Researcher: A tryptophan sits on a helix at this site, with acidic residues close by. The target is an NADPH-dependent FMN reductase-like domain-containing protein from Actinomycetes, and the binder is an antibody Fv, numbered sequentially along each chain.

Target: MLMLVGSLRAGSWTRELVDTVPGLLPAGVEATAYDGLGDLPHYDQDLDGDAAPASVLAFREALRSADALVVATPEYNGSIPGVLKNAIDWASRPRGAAPIDGLPAAVLSVSPSPRGAQWAREDLVKVLRVAGAQPLEDALGVATVHEAVVDGAITDADVEAALRLLVGRLVAAGRERQAA

Starting design: VH: EVKLHQSGAELVNPGASVKISCKAPGYLSLFYPTEWVKQRPGHGLEWIGEILPLRGIANYNEKFKDKATFTADTSSNTAYMQLSSLTSDDSAVYYCAKQPLRYWGQGTTVTVSS VL: DIELTQSPSSMYASLGERVTITCKASQDIFGRLNWFQQKPGKSPKTLIYHADMLKDGVPSRFSGSGSGQDYSLIISSLEFEDMGIYYCLQQGYDHNTFGGGTKLELK

Computed backbone of the complex, before any changes:
Amino acid sequence: MLMLVGSLRAGSWTRELVDTVPGLLPAGVEATAYDGLGDLPHYDQDLDGDAAPASVLAFREALRSADALVVATPEYNGSIPGVLKNAIDWASRPRGAAPIDGLPAAVLSVSPSPRGAQWAREDLVKVLRVAGAQPLEDALGVATVHEAVVDGAITDADVEAALRLLVGRLVAAGRERQAA
Amino acid sequence: EVKLHQSGAELVNPGASVKISCKAPGYLSLFYPTEWVKQRPGHGLEWIGEILPLRGIANYNEKFKDKATFTADTSSNTAYMQLSSLTSDDSAVYYCAKQPLRYWGQGTTVTVSS
Amino acid sequence: DIELTQSPSSMYASLGERVTITCKASQDIFGRLNWFQQKPGKSPKTLIYHADMLKDGVPSRFSGSGSGQDYSLIISSLEFEDMGIYYCLQQGYDHNTFGGGTKLELK
């Protein structure tokens, strides 16, 4: 399982929530956070070939090695952050052989506000589907995230139950893909 | 098709309160806010507000801020709307739904006697 | 609050006719508009979300369009089962708002 966090800021609420995910996984499932999204150049079709930048090649290989994807996002301007969209642009190519093709994905959004970044969550599901991934139909929003995670631990039992359910569905989808 | 289950019809006196329940499958209760909608006989739909399943945060239409109170019990997968200080204008069918109004309850008829 | 104005408030149409229902917002709602159908005595049913996304299981004769403040629901060829009341809903702000509804009746 590979985890993408749509925030570059150290100590972000998005990252704090995602860091709780490994502790929720069933036995035999590993999770790796990808830390290199900020190292990806802006998507440029002229750079996208046999001589693609090393950061892009490393990212694509991480995706090819993954059985499932967790994508977590805050909301910027009613949508996902540019750094996350850029990563997905690189992940969706080459067409017909993209590393994101058919990859099961769980979407979660976080916000200090009441709606839990609803618009970014909805847009991210759409973006992942168009890019060729297999996002879960249901995505999770965590409102007032600063109250739900304290000192690296989920303090809200309902948030923990929701994350366990989301992750459980993702693991099941990843296993079905392997079996196909 | 997934359906939400609402409590039964209510006949109530003016000035009283009523509490309507809305039960959903567990994953819907955790993933989606419960939204509440009013429809008076012969009228359109009115959005009353919503309650977020995680954290219990309620967001009310200003028109209903002093009329409706939302609560939720995630252990029973049930959301509630209490309507207070009932008048004849509160006689309506009330629906619950899951955001973004994707799954609907069957409706609860509230009749305020005169 | 954001006001939604639906037009027409009611209409008659013949089977096979192309039907257009409009929804105008008092300000930009950024494409965050849904369309619903309600038959007598029934709960509303979602047809379109995000202005133009057809919900699974909804017949392809339904479509949505629009942006900014101006949105439309189109039934390309009216069927008998399409009679009922149609509502729009905006979700572009903290509080949602329904339109006033459009009653669609056979001829």
């Amino acid at each position: 399982m590979l985890m993408l966090v749509g925030s570059l800021r150290a100590g972000s609420w998005t990252r704090e929530l995602v860091d709780t995910v490994p502790g929720l996984l069933p036995a035999g499932v590993e999770a790796t956070a990808y830390d290199g999204l900020g190292d990806l150049p802006h998507y440029d079709q002229d750079l996208d070939g046999d001589a693609a930048p090393a950061s892009v090649l490393a990212f694509r290989e991480a995706l090819r090695s993954a059985d499932a994807l967790v994508v977590a996002t805050p909301e910027y301007n009613g949508s996902i952050p540019g750094v996350l969209k850029n990563a997905i642009d690189w992940a969706s190519r080459p067409r017909g052989a993209a590393p994101i093709d058919g990859l099961p994905a769980a979407v979660l959004s976080v916000s200090p506000s009441p709606r839990g970044a609803q618009w970014a969550r909805e847009d991210l599901v759409k973006v992942l589907r168009v890019a060729g991934a297999q996002p879960l139909e249901d995505a999770l929003g965590v409102a007032t995230v600063h109250e739900a995670v304290v000192d690296g631990a989920i303090t809200d039992a309902d948030v923990e139950a929701a994350l366990r359910l989301l992750v459980g569905r993702l693991v099941a989808a990843g296993r079905e893909r392997q079996a196909a | 098709e997934v359906k939400l289950h609402q409590s039964g019809a209510e006949l109530v006196n003016p000035g009283a309160s009523v509490k309507i329940s809305c039960k959903a499958p567990g994953y819907l209760s955790l993933f989606y806010p419960t939204e509440w909608v009013k429809q008076r006989p012969g009228h359109g739909l009115e959005w009353i507000g919503e309650i977020l399943p995680l954290r219990g945060i309620a967001n009310y239409n200003e028109k209903f801020k002093d009329k409706a109170t939302f609560t939720a019990d995630t252990s029973s997968n049930t959301a509630y709307m209490q309507l207070s200080s009932l008048t004849s204008d509160d006689s309506a069918v009330y629906y619950c739904a899951k955001q973004p109004l994707r799954y609907w309850g069957q409706g609860t008829t509230v009749t305020v006697s005169s | 609050d954001i006001e939604l104005t639906q037009s027409p408030s009611s209409m008659y149409a013949s089977l096979g006719e192309r039907v257009t229902i409009t929804c105008k917002a008092s300000q930009d709602i950024f494409g965050r508009l849904n369309w619903f159908q309600q038959k007598p005595g029934k709960s509303p049913k979602t047809l379109i979300y995000h202005a133009d996304m057809l919900k699974d299981g909804v017949p392809s004769r339904f479509s949505g369009s629009g942006s900014g403040q101006d949105y439309s629901l189109i039934i390309s060829s009216l069927e008998f089962e399409d009679m009922g009341i149609y509502y729009c809903l905006q979700q572009g702000y903290d509080h949602n708002t329904f339109g006033g509804g459009t009653k669609l009746e056979l001829k």

Modeller: All structures and effects here come from computation, not experiment. Initially, VL Arg32 lies against that tryptophan, the target's Trp119, while VH Phe31 meets a hydrophobic patch formed by the target's Leu140, Ala162, Leu165 and Leu166.

Researcher: What happens with VH p.Tyr27Leu, p.Leu54Val, p.Arg55His and p.Arg102Lys?

Modeller: They rank far worse, so the starting design remains the baseline. VH Tyr27 normally rests against the target's Asp138 and Arg169, VH Leu54 against Asp158 and Val159, and VH Arg55 forms salt bridges with Glu147 and Asp156. Shorter, mostly neutral histidine probably cannot replace those bridges, but the variant has no reliable pose, and the four substitutions cannot be separated.

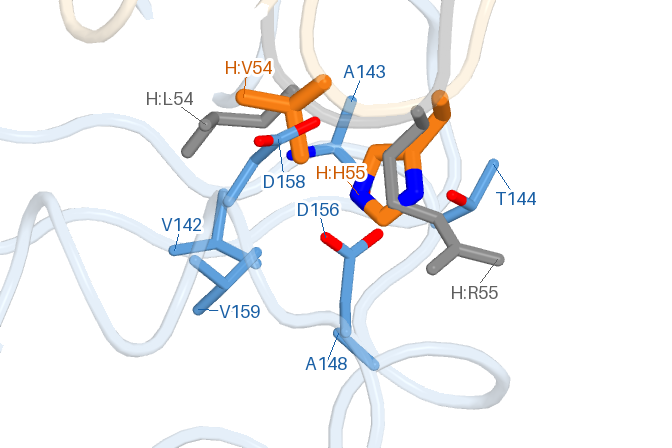
VH p.Arg55His and p.Leu54Val near the target's Thr144, Asp156 and Asp158, with old side chains gray, new ones orange and target residues blue. Each close-up shows one of several predicted models, with close polar atoms joined by dashes; the text counts only contacts that most of the models share.

Researcher: And VH p.Tyr27Phe with VL p.Arg32Glu?

Modeller: The pair comes out far behind in the prediction and is dropped. Besides touching Trp119, VL Arg32 hydrogen-bonds to the target's Gly78 backbone and pairs with Asp123. Glutamate would put like charges together, a plausible cause, although VH Tyr27 also loses its hydroxyl and the pose is uncertain.

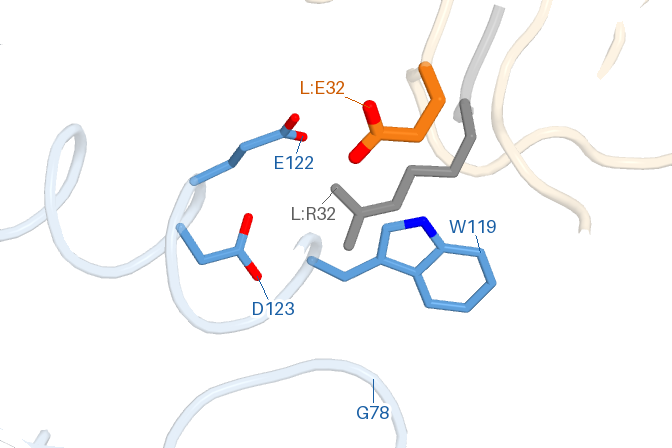
VL p.Arg32Glu beside the target's Gly78, Trp119, Glu122 and Asp123.

Researcher: How about VH p.Leu54Asn and p.Gln99Leu?

Modeller: The ranking is about level, and the baseline stays. VH Asn54 only grazes the target's Asp158 and Val159, and VH position 99 has no lasting contact either way. The pose shifts: VH Leu30 leaves the target's Ala161 and Ala162, while VH Tyr27 trades Arg169 for Ala161 and a hydrogen bond to Asp158. Gains and losses may cancel.

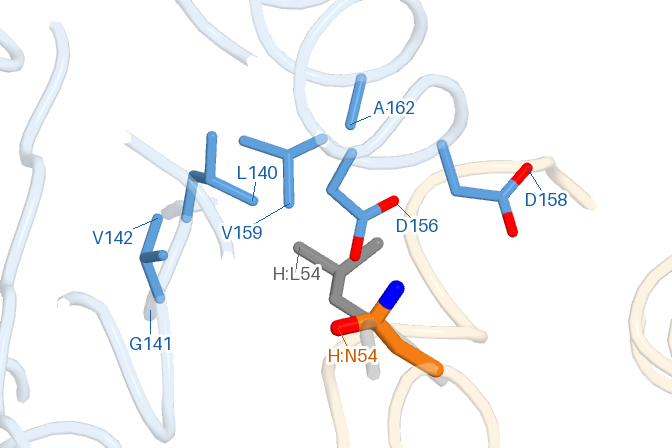
VH p.Leu54Asn near the target's Asp156, Asp158 and Val159.

Researcher: What do VH p.Arg55Tyr and p.Asn59Arg do?

Modeller: The predicted effect is strongly negative, and neither is kept. Tyrosine cannot form the salt bridges of VH Arg55, and arginine at VH position 59 would add positive charge near the target's Arg115. Either could hurt, but no dependable pose emerges.

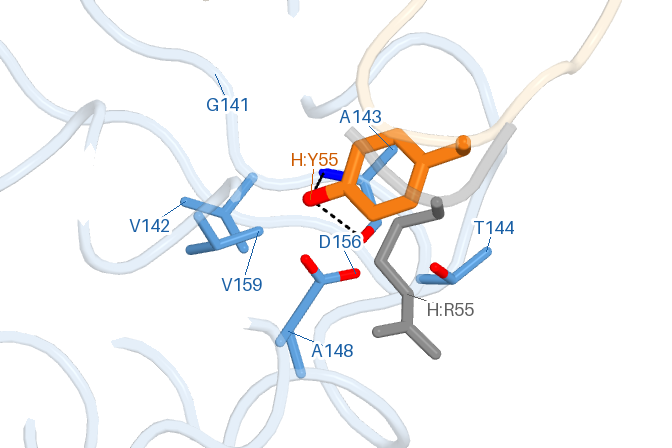
VH p.Arg55Tyr near the target's Ala143, Thr144 and Asp156.

Researcher: Take VH p.Tyr32Phe and p.Leu54Val with VL p.His50Trp and p.Tyr93Ile.

Modeller: That set ranks worse and is discarded. Phenylalanine lacks the hydroxyl for the hydrogen bond between VH Tyr32 and the target's Asp138, and bulky tryptophan might disturb the one between VL His50 and Glu122. VL Tyr93 reaches the target's Arg115 through its backbone, which isoleucine retains. Without a trustworthy pose, the cause stays open.

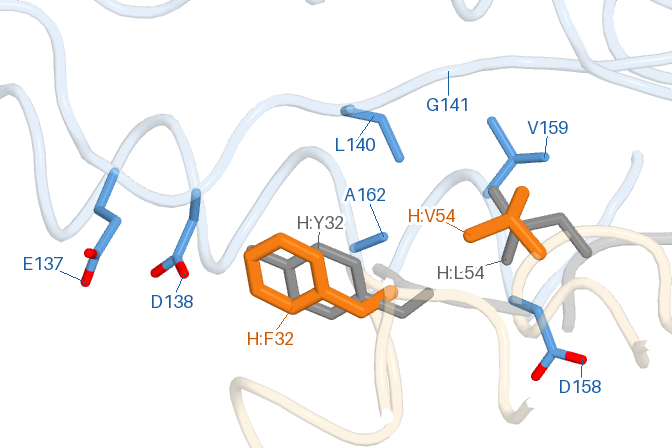
VH p.Leu54Val and p.Tyr32Phe near the target's Asp138, Asp158 and Val159.

Researcher: What about VH p.Tyr32Gln, p.Leu54Ile and p.Pro100Val with VL p.Gln91Ser?

Modeller: This comes out ahead in the prediction and becomes the baseline. VH positions 32 and 54 lose their steady contacts as the pose shifts. However, VH Val100 now meets the target's Gln118, and VL Ser91 makes a backbone hydrogen bond to Trp119, where glutamine only brushed it. VH Tyr27 gains the target's Ala162, VH Phe31 gains Val159, and VL His50 bonds to Asp123. The smaller serine may allow a closer fit, though the credit belongs to the group.

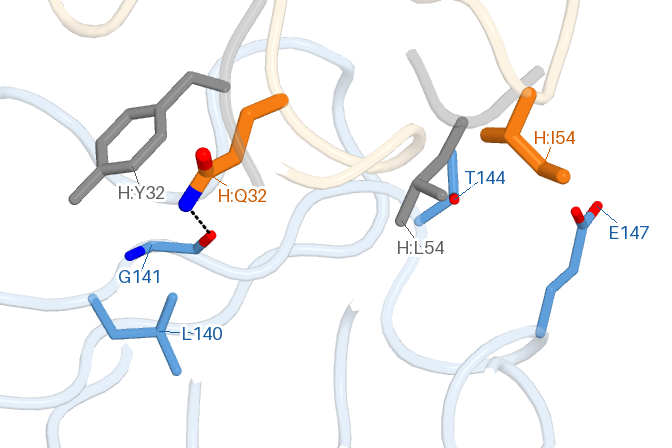
VH p.Leu54Ile and p.Tyr32Gln, with the old binder laid onto the new pose, near the target's Leu140, Gly141, Thr144 and Glu147.

Researcher: How do VH p.Gly26Lys, p.Gln32Val, p.Ile54Leu and p.Arg55Lys fare?

Modeller: They rank worse, leaving the baseline unchanged. VH Lys26 adds a salt bridge to the target's Asp158, and VH Lys55 preserves the one to Glu147, while VH Val32 and Leu54 contribute little contact. The contacts do not explain the decline.

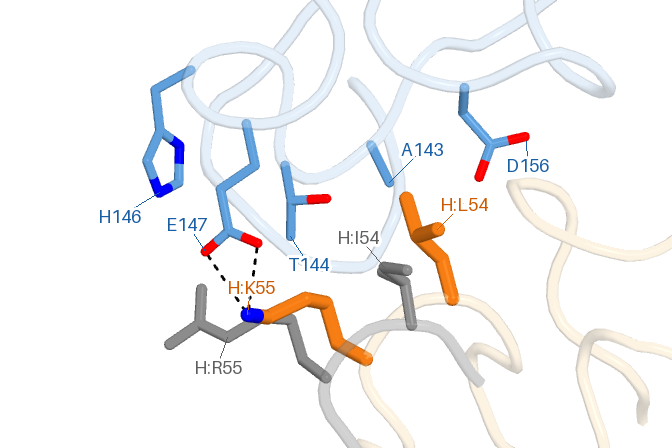
VH p.Arg55Lys and p.Ile54Leu near the target's Thr144, Glu147 and Asp156.

Researcher: And VH p.Pro33Phe with p.Asn59Asp?

Modeller: The predicted effect is strongly positive, and both enter the baseline. VH Phe33 lightly touches the target's Pro114, Arg115 and Gln118, where proline had no steady contact. VH Asp59 loses a faint contact with Arg115. Elsewhere, VH Tyr103 bonds to the target's Glu137, VL His50 makes a backbone hydrogen bond with Lys126, and VL Asp56 pairs with Arg129. The gain may reflect better seating of the whole Fv.

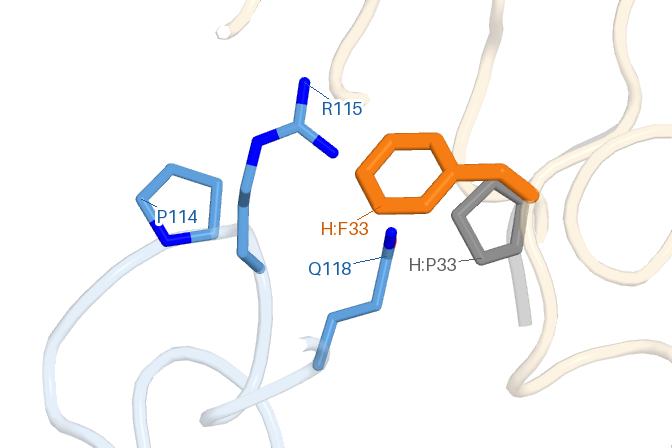
VH p.Pro33Phe, with the old binder laid onto the new pose, beside the target's Pro114, Arg115 and Gln118.

Researcher: What comes of VH p.Ser29Trp and p.Leu101Tyr?

Modeller: The design ranks better, so both are carried forward. VH Trp29 only skims the target's Asp138, and VH Tyr101, like the leucine before it, has no stable contact. Neighbouring VH Val100 now settles against the target's Gln118 and Glu122, suggesting an indirect effect on loop shape.

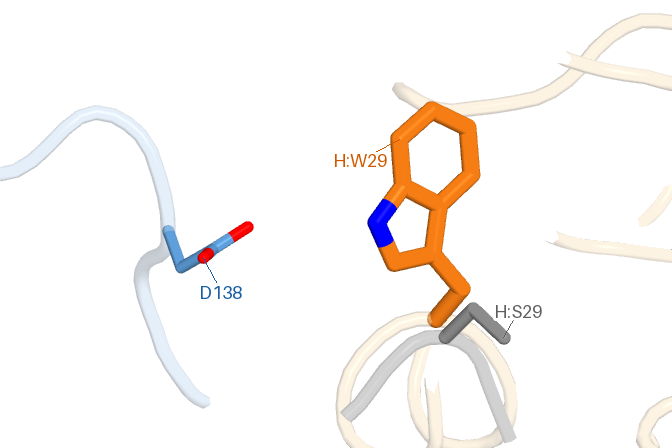
VH p.Ser29Trp near the target's Asp138.

Researcher: How does VH p.Phe33Leu do with VL p.Tyr49His?

Modeller: It comes out behind in the prediction and is set aside. In the current baseline, VH Phe33 lies against the target's Pro114 and Arg115, whereas leucine merely brushes Arg115 and Gln118. A flat ring probably covers that loop better. VL position 49 stays at the edge of the target's Arg129 with either residue.

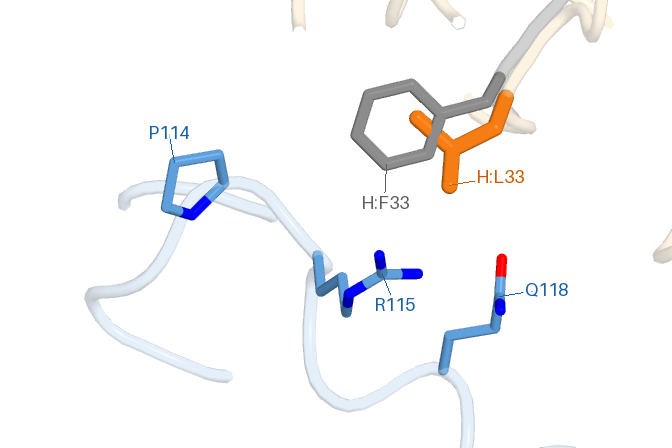
VH p.Phe33Leu beside the target's Pro114, Arg115 and Gln118.

Researcher: What of VH p.Phe31Ile and VL p.Asp56Asn?

Modeller: The predicted effect is negative, so the baseline holds. VH Ile31 keeps the target's Leu140, Asp158 and Ala162 but misses Val159, and VH Tyr27 loses its hydrogen bonds to Asp158. VL Asn56 exchanges the salt bridge with the target's Arg129 for hydrogen bonds to Glu137. New contacts from VH Leu52 and Ile54 apparently do not compensate.

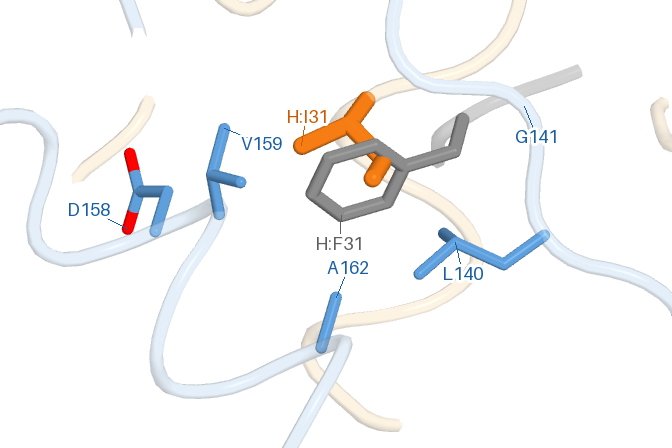
VH p.Phe31Ile near the target's Leu140, Asp158, Val159 and Ala162.

Researcher: And VH p.Tyr27Asn with VL p.Ser91Glu?

Modeller: These rank far worse and are not adopted. VH Tyr27 hydrogen-bonds to the backbone and side chain of the target's Asp158 while covering Ala161, Ala162 and Leu165. Asparagine seems too short to do both jobs. VL Glu91 would also bring negative charge toward the acidic helix bearing Trp119. The pose is unreliable, so both explanations are tentative.

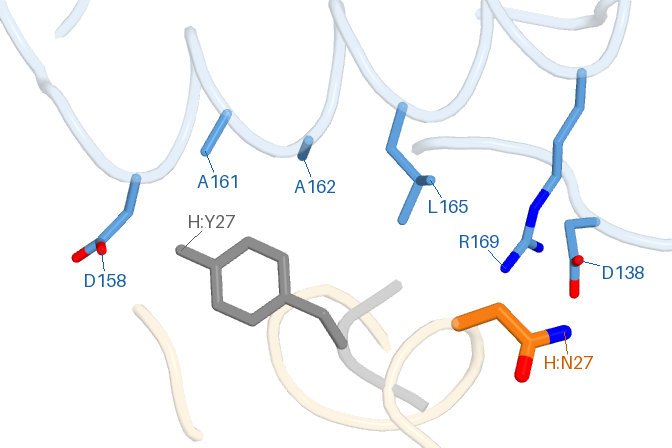
VH p.Tyr27Asn, with the variant laid onto the earlier design's pose, near the target's Asp158, Ala161, Ala162 and Leu165.

Researcher: What follows from VH p.Leu28Tyr and VL p.Arg32Met?

Modeller: They come out far behind in the prediction, and the baseline stands. VH Leu28 nestles against the target's Asp138, Ala162 and Leu165, where tyrosine might be crowded. VL Arg32 now bridges to both Glu122 and Asp123 on the target, which neutral methionine cannot do. No convincing pose is available to distinguish these possibilities.

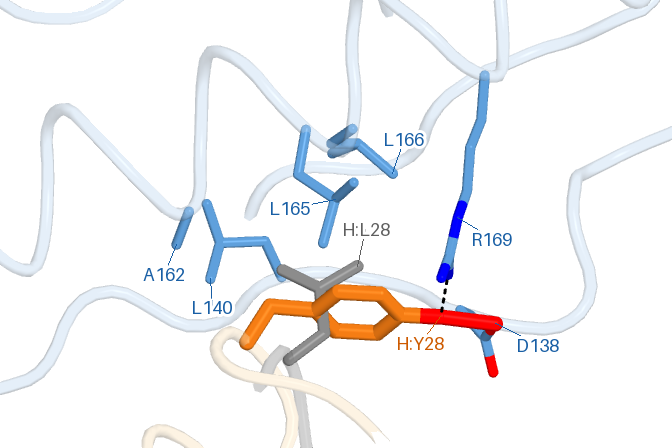
VH p.Leu28Tyr near the target's Asp138, Ala162 and Leu165.

Researcher: How about VL p.Arg32Leu with p.Ser91Glu?

Modeller: The predicted effect is strongly negative, and both are dropped. VL Leu32 still touches the target's Trp119 but loses the arginine's salt bridges and hydrogen bonds. VL Glu91 bonds to Trp119, and VH Arg102 picks up the target's Glu122, yet VL His50 loses Glu122 and Asp123, and VH Tyr103 loses Glu137. Hydrophobic contact seems a poor replacement for that polar network.

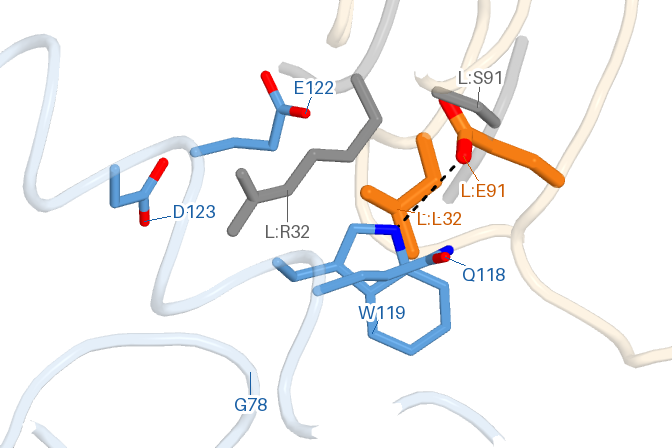
VL p.Arg32Leu and p.Ser91Glu around the target's Trp119, Glu122 and Asp123.

Researcher: And VH p.Phe31Leu with VL p.Arg32Trp?

Modeller: This ranks far worse and is not kept. VL Trp32 covers the target's Trp119, Glu122 and Asp123 without the salt bridges or hydrogen bonds. VH Leu31 retains the target's Leu140 and Ala162 and gains Gly141, but leaves Asp158 and Val159. Both losses may contribute.

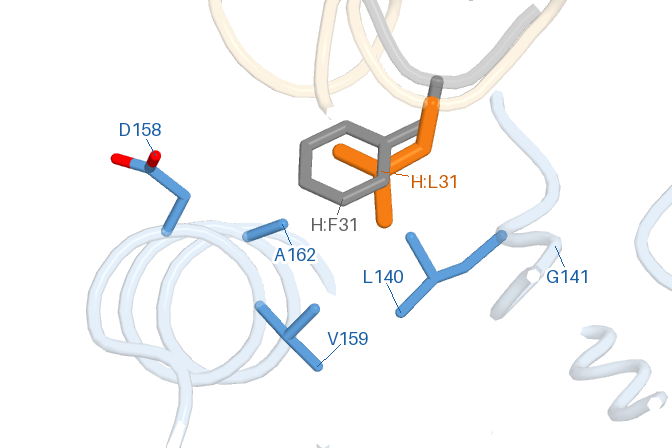
VH p.Phe31Leu near the target's Leu140, Gly141, Val159 and Ala162.

Researcher: Which design is best overall, and what does this target want?

Modeller: The best carries VH p.Ser29Trp, p.Tyr32Gln, p.Pro33Phe, p.Leu54Ile, p.Asn59Asp, p.Pro100Val and p.Leu101Tyr, plus VL p.Gln91Ser. It ranks far better than the start, with a confidently predicted interface.

Final design: VH: EVKLHQSGAELVNPGASVKISCKAPGYLWLFQFTEWVKQRPGHGLEWIGEILPIRGIADYNEKFKDKATFTADTSSNTAYMQLSSLTSDDSAVYYCAKQVYRYWGQGTTVTVSS VL: DIELTQSPSSMYASLGERVTITCKASQDIFGRLNWFQQKPGKSPKTLIYHADMLKDGVPSRFSGSGSGQDYSLIISSLEFEDMGIYYCLQSGYDHNTFGGGTKLELK

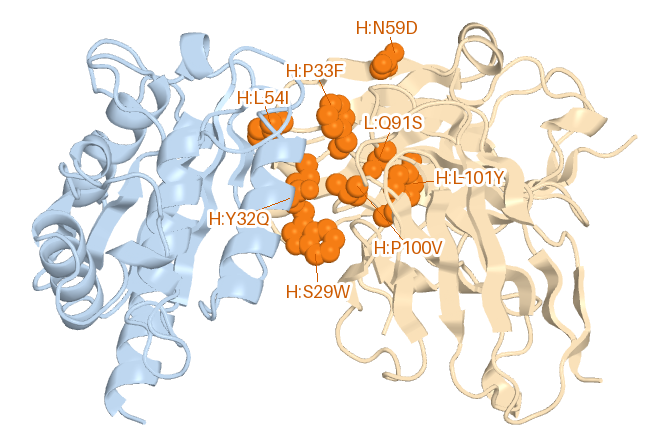
The whole final complex, with the target pale blue, the binder pale orange and side chains that differ from the start as orange spheres.

Modeller: Every trial combines substitutions, so individual preferences are inferences. The predictions favor arginine at VL 32, spanning the target's Gly78, Trp119, Glu122 and Asp123, with a small serine at VL 91. They favor VH Tyr27, Leu28 and Phe31 over the target's patch around Leu140, Ala162 and Leu165, with the tyrosine also bonding to Asp158. The target's Pro114 and Arg115 suit an aromatic ring at VH 33, and its Gln118 suits a compact valine at VH 100.

Complementary charges complete the modelled interface: VH Arg55 meets the target's Asp156, VH Glu50 and VL Asp94 meet Arg115, and VL Asp52 and Asp56 meet Lys126 and Arg129. The predictions favor leaving VL Arg32 and VH Arg55 intact, avoiding glutamate at VL 91, and not replacing the aromatic residues at VH 27, 31 and 33 with smaller side chains.